# Nanobody variants against a Planctomycetota response regulatory domain-containing protein

The target is a response regulatory domain-containing protein from Planctomycetota.

Target sequence: MPSARILIVEDERQIVDTLRDLFEQNGYETEVALNKQVAVTILQERKMDLAIISTMVQEIPGVEILHEVRKIIPNIPIIVMSNQKSKRLELSFLKAGANIFVVKPLESIFILRTIENLLKACLTPSVTKKTRAYSKNKK

Starting nanobody, numbered sequentially along its chain: EVQLVESGGGLVQPGRSLTLSCAASGFTISNYAMGWYRQAPGKQRELVAAIFSRLIYYADSVKGRFTISRDNAKNSIYLQMNSLRPEDTALYYCAAFNMSTNDHYWGQGTQVTVSS

Backbone model:
Amino acid sequence: MPSARILIVEDERQIVDTLRDLFEQNGYETEVALNKQVAVTILQERKMDLAIISTMVQEIPGVEILHEVRKIIPNIPIIVMSNQKSKRLELSFLKAGANIFVVKPLESIFILRTIENLLKACLTPSVTKKTRAYSKNKK
Amino acid sequence: EVQLVESGGGLVQPGRSLTLSCAASGFTISNYAMGWYRQAPGKQRELVAAIFSRLIYYADSVKGRFTISRDNAKNSIYLQMNSLRPEDTALYYCAAFNMSTNDHYWGQGTQVTVSS
Repeated sequence: MPSARILIVEDERQIVDTLRDLFEQNGYETEVALNKQVAVTILQERKMDLAIISTMVQEIPGVEILHEVRKIIPNIPIIVMSNQKSKRLELSFLKAGANIFVVKPLESIFILRTIENLLKACLTPSVTKKTRAYSKNKK
Repeated sequence: EVQLVESGGGLVQPGRSLTLSCAASGFTISNYAMGWYRQAPGKQRELVAAIFSRLIYYADSVKGRFTISRDNAKNSIYLQMNSLRPEDTALYYCAAFNMSTNDHYWGQGTQVTVSS
């Protein structure tokens, strides 16, 4: 079964190297973009299963990168990484379409557990939901 | 109109297998998160398995016994349930999720009963 592929959009090389090593040691493939244009190019050339985006990349707000990612893969899961704990910033990114907001520094166990349970976290009805139930074969 | 239609439920003995199917219409599943939930009487609905592209989730209670799969050509997902136990008895729901909007779509469910 092919490994899931993670796009890392971050310009701090130390963080990139740490995440890349961690994810690849744990059975993921990674692609790294140090800026928005490289992120867009990667998404056009390869299927990504998950994007991890810093709140600021080479002075470009992460929300702009998030919008470009959503244009290319509308339903890709998006984790946003921030240097600061800020409820206002968190809500801004969640409203813009991020699925998860995390604060650096990222402990290895925490980020791996976050990815492992990503679909559960995104699909939990208690966060925000709009429920439709349809069946033409109702008993 | 978005529809999710489950099938394949039934009464089976412990240790046996069933395959649940969920056919989707009104949208294309290939870029959506899809999942199976179950609800036993008196219990809360729980996510059993989910799939998005190459990302897969299983609840701990079903790991190694259940397998979720997707067939894009048939616009369908499946749940292969092996080594069934009485505690797997539940109404099983197919669900589709738009992860950018957090909108959810649900089927009506198919009953699985595991009993001697």

All structures and effects on binding here are computed, not measured, and reflect a prediction model's judgment of the interface.

## CDR2 and CDR3 along the target helix

What does Y57D do to the starting design's CDR2?

Result: The mutation is computed to be highly unfavorable. Binder Tyr57 rests against target Lys120, and with aspartate the model cannot place the nanobody reliably. A negative charge might seem to suit lysine, but the ring's broad surface probably matters more.

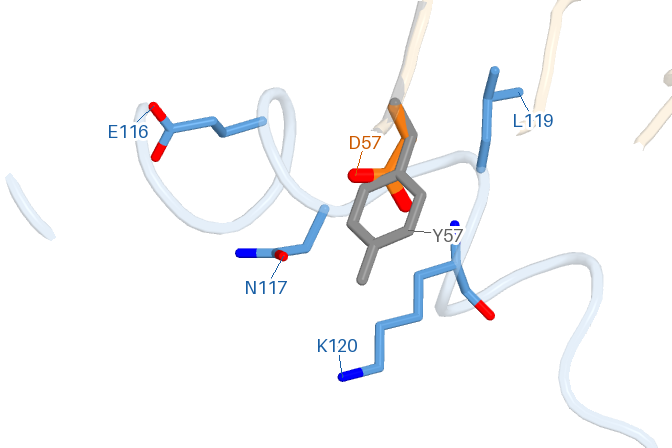
Y57D laid onto the earlier pose, with the old side chain gray, the new one orange and target residues, including Asn117 and Lys120, blue. Only one of the repeated predictions is pictured each time, with dashes for its possible hydrogen bonds; the discussion ignores those that don't recur across predictions.

How does F97L in CDR3 compare with the start?

Result: Predicted binding is about the same. Binder Phe97 touches target Leu123, while leucine touches both Cys122 and Leu123. Either hydrophobic side chain appears to suit this nonpolar end of the helix. The start remains the working design.

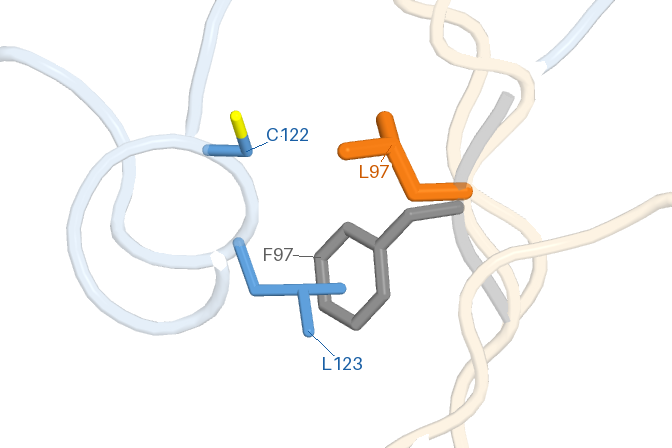
F97L beside target Cys122 and Leu123.

What follows from A50I+F52M+Y105E?

Result: This design is expected to be a much weaker binder and is dropped. In the working design, binder Ala50 meets target Leu119, Phe52 covers target Asn75, Ile76, Pro77 and Leu119, and Tyr105 lies against target Arg132. The variant has no dependable pose. Crowding at position 50 or loss of a ring could be responsible, but the effects cannot be separated.

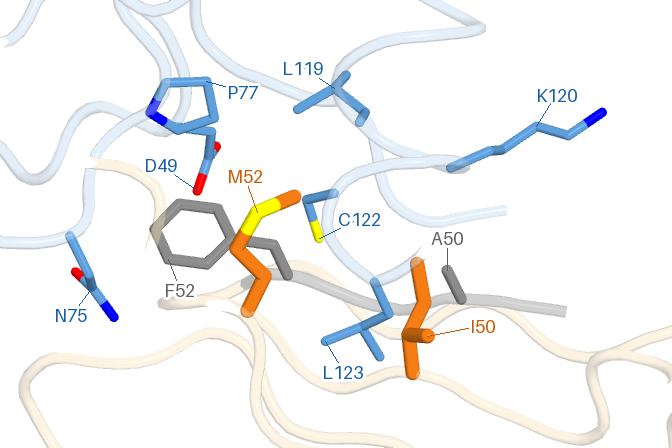
A50I+F52M with target residues including Asn75, Pro77 and Leu119.

What is the effect of D103P in CDR3?

Result: It is computed to be very unfavorable, so Asp103 stays. This binder residue only grazes target Lys130, which does not explain why the variant lacks a credible pose. Proline restricts the backbone and removes an amide hydrogen, so it may distort the loop.

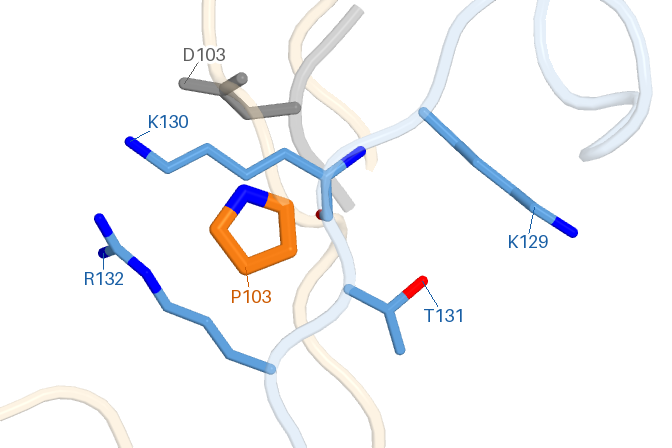
D103P laid onto the earlier pose, near target Lys130, Thr131 and Arg132.

## CDR2 at the target's Asp49 and Asn75 loops

How does F52Y+N98D+H104R fare?

Result: The combination is computed to be favorable and becomes the working design. Binder Tyr52 keeps the contacts of phenylalanine and adds target Asp49, a plausible neighbor for a ring with a polar tip. Binder position 98 still only brushes target Asn75. Arg104 settles against target Pro125, whereas histidine skimmed target Leu123, Thr131 and Arg132. The pose also shifts, and binder Leu55 reaches target Leu119. No single mutation can take the credit.

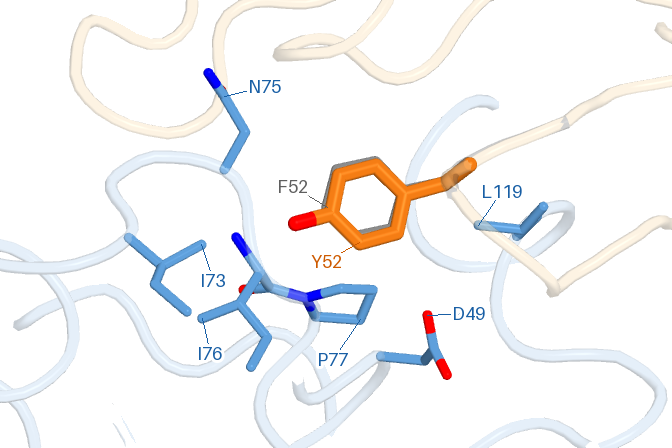
F52Y among target Asp49, Asn75, Ile76, Pro77 and Leu119.

What happens with Y52F+S53D+L55F?

Result: The design is expected to be a far weaker binder and is set aside. Before the change, binder Ser53 hydrogen-bonds to target Asp49, which Tyr52 and Leu55 also touch. Afterward, no reliable complex emerges. Since Phe52 is tolerated in the start, likelier causes are repulsion between binder Asp53 and target Asp49, or excess bulk at position 55.

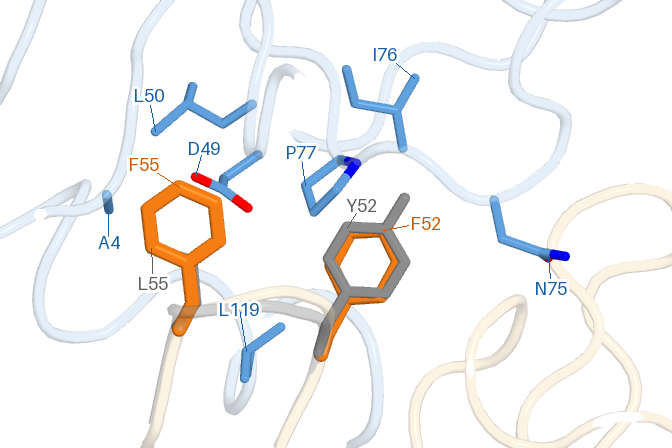
Y52F+L55F laid onto the earlier pose, with target Asp49, Pro77 and Leu119.

## CDR3 at the target's loops and tail

What does the larger side chain of S100W do?

Result: It is computed to be neutral and is not kept. Binder Ser100 touches target Pro74, and tryptophan reaches target Arg70 as well. Covering more surface here brings no evident predicted benefit.

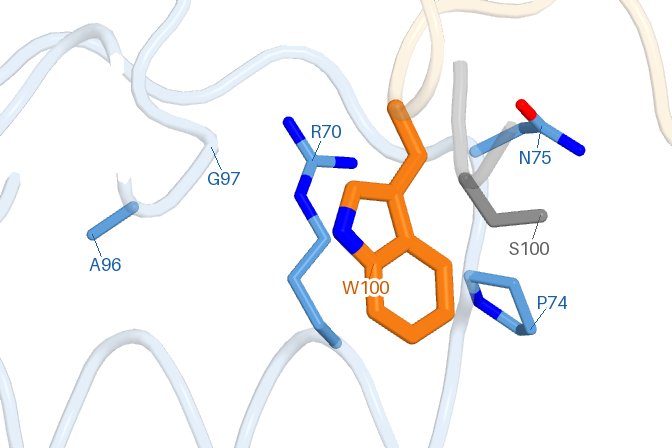
S100W beside target Arg70 and Pro74.

And what about N102W, further along the loop?

Result: Expected binding is essentially unchanged, and Asn102 stays. Both binder side chains lie against target Arg132, and the variant adds a backbone hydrogen bond to it. This stretch near the target's end may be too mobile for that bond to count for much.

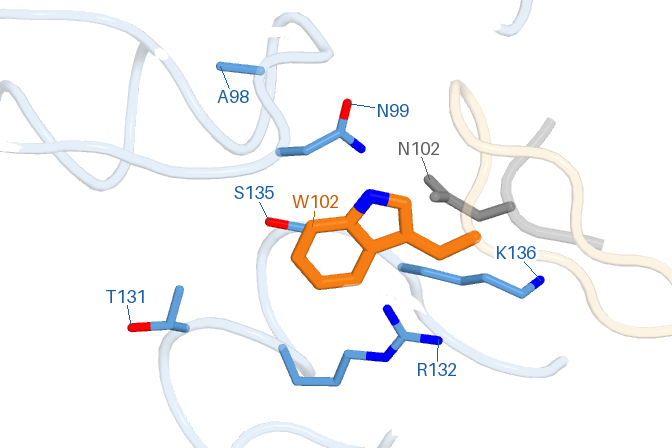
N102W near target Thr131, Arg132 and Ser135.

How does D98N, which restores the starting residue, compare?

Result: This design is expected to be a stronger binder and becomes the working design, retaining F52Y+H104R. Either residue at binder position 98 scarcely reaches target Asn75, so direct contact does not explain the gain. Elsewhere, binder Met99 gains packing against target Asn99 and binder Trp106 against target Ala133, while binder Tyr32 leaves Asn75. Removing the charge may help CDR3 settle.

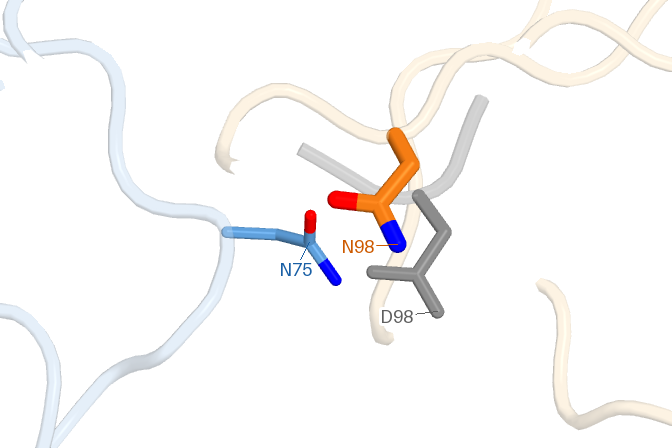
D98N next to target Asn75.

## The helix face and its neighboring loops

What comes of Y57W+F97D+N102S?

Result: The set is computed to be unfavorable and is not adopted. Binder Trp57 keeps the contact with target Lys120 and adds a hydrogen bond to target Asn117, while position 102 remains marginal. Binder Asp97 touches target Leu123 but loses phenylalanine's contact with Cys122, and binder Tyr52 loses target Asp49. A charge against the nonpolar helix end is a plausible cost, though it is not tested alone.

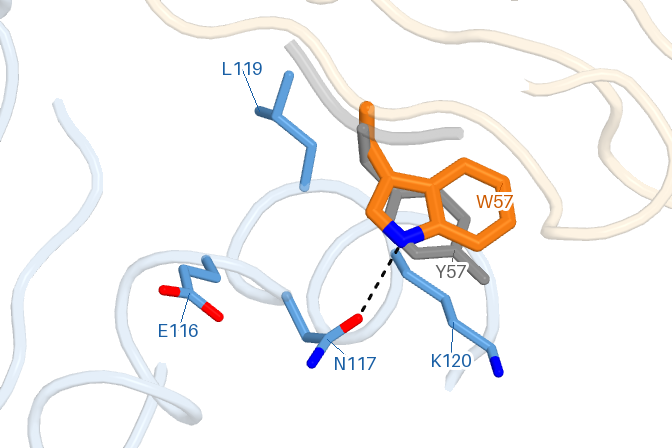
Y57W beside target Asn117 and Lys120.

Where does Y52V+R54K+N102W rank?

Result: It is expected to be a much weaker binder, so the working design stands. There, binder Tyr52 spans target Asp49, Asn75, Ile76, Pro77 and Leu119. Binder Arg54 forms a salt bridge with Asp49 and a hydrogen bond to the backbone of target Lys47. The variant cannot be placed with confidence. N102W alone is neutral in an earlier design, which points toward CDR2: valine lacks the ring's reach, and lysine keeps arginine's charge without its hydrogen-bonding geometry.

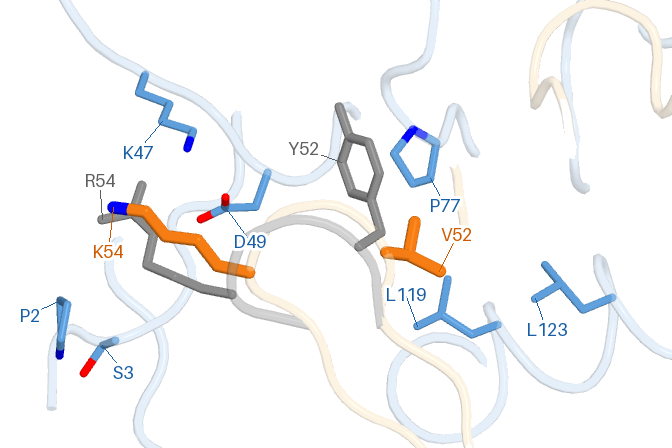
Y52V+R54K laid onto the earlier pose, with target Lys47, Asp49, Pro77 and Leu119.

## CDR1 and CDR2 around target Asn75 and Leu119

What does A33V change in CDR1?

Result: The mutation is computed to make little difference and is left out. Binder Ala33 touches target Leu123, and valine adds Leu119. Other contacts rearrange, with binder Tyr52 losing its hydrogen bond to the backbone of target Ile76 and binder Met99 leaving target Pro77. Gains and losses may cancel.

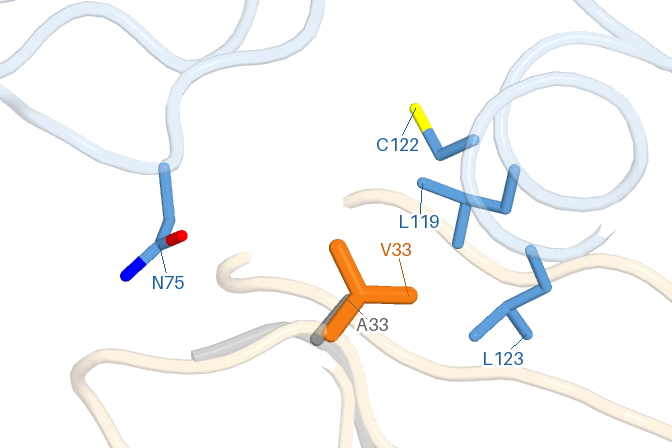
A33V near target Leu119 and Leu123.

How does N31R+I51Q+Y105T, with a mutation in each CDR, perform?

Result: It is computed to be favorable, and all three mutations enter the working design. Binder Arg31 keeps the backbone hydrogen bond to target Asn75, and position 51 still hardly meets target Leu119. Thr105 has no persistent contact, whereas tyrosine leans on target Tyr134. Binder Tyr32 regains Asn75, but the binder's own Arg70 approaches the like-charged target Lys47. These contacts do not clearly explain the gain or single out a mutation.

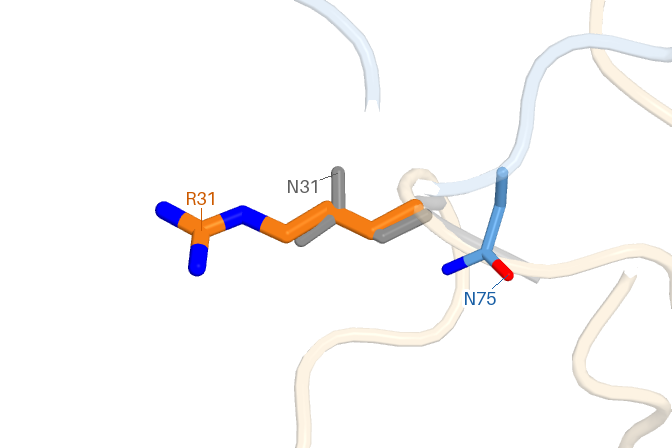
N31R next to target Asn75.

What does Y52L do on its own?

Result: The design is expected to be a weaker binder, and Tyr52 is retained. Leucine keeps target Pro77 and Leu119 but loses Asp49, Asn75 and Ile76. Hydrophobicity alone seems insufficient, as the ring probably supplies the reach needed to span the target's helix and loops.

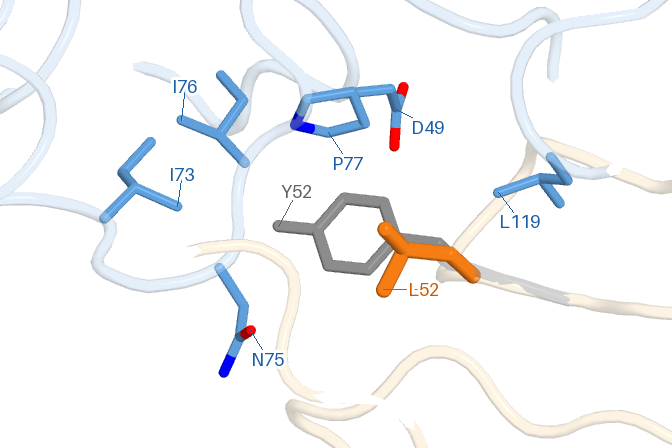
Y52L among target Asp49, Asn75, Ile76, Pro77 and Leu119.

What is the outcome of A33I+Y52N+L55Y?

Result: The combination is computed to be strongly unfavorable and is discarded. In the working design, binder Ala33 meets target Leu123, while Tyr52 and Leu55 both touch target Asp49 and Leu119. The variant yields no trustworthy pose. Small, polar Asn52 fits the pattern of losses whenever that ring is removed, although added bulk at positions 33 and 55 may contribute.

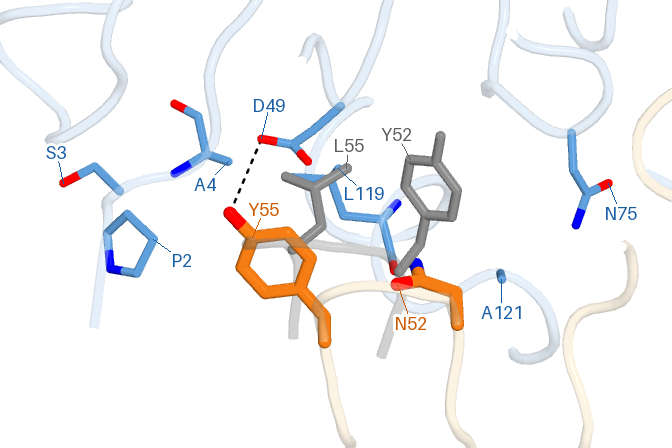
Y52N+L55Y laid onto the earlier pose, with target Asp49, Asn75 and Leu119.

## The whole interface

The best design carries N31R+I51Q+F52Y+H104R+Y105T. It is expected to be a much stronger binder than the start, and its interface is modelled with confidence.

Final sequence: EVQLVESGGGLVQPGRSLTLSCAASGFTISRYAMGWYRQAPGKQRELVAAQYSRLIYYADSVKGRFTISRDNAKNSIYLQMNSLRPEDTALYYCAAFNMSTNDRTWGQGTQVTVSS

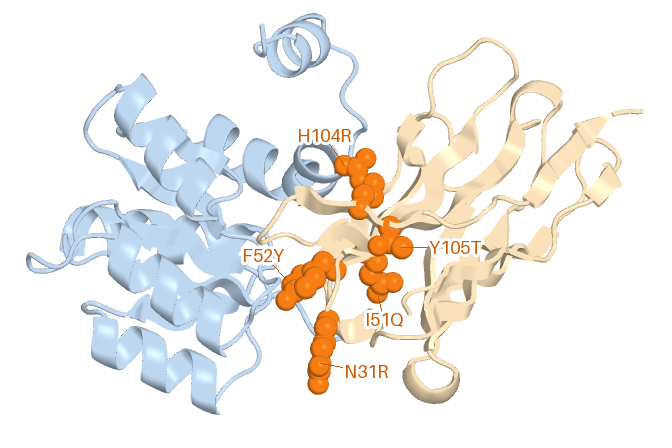
The final complex, with the target pale blue, the binder pale orange and side chains that differ from the start as orange spheres.

The predictions favor an interface centered on CDR2. Binder position 52 does best with an aromatic ring, tyrosine in the best design, spanning target Asp49, Asn75 to Pro77, and Leu119. Target Asp49 is also met by a hydrogen bond from binder Ser53, a salt bridge from Arg54 and packing from Leu55, although none of these is varied alone.

Along the target helix, the predictions favor a ring at binder position 57 against Lys120, and phenylalanine or leucine at position 97 against Cys122 and Leu123. Binder residues 31 and 99 hold target Asn75 through backbone hydrogen bonds, and neutral asparagine is preferred to aspartate at position 98.

Extra bulk at binder positions 33, 100 and 102 brings no predicted gain. The clearest things to avoid are removing the ring at 52, aspartate at 57 and proline at 103. Aspartate at 53 or 97, lysine at 54 and aromatic rings at 55 are also suspect, though only on the evidence of combined mutations.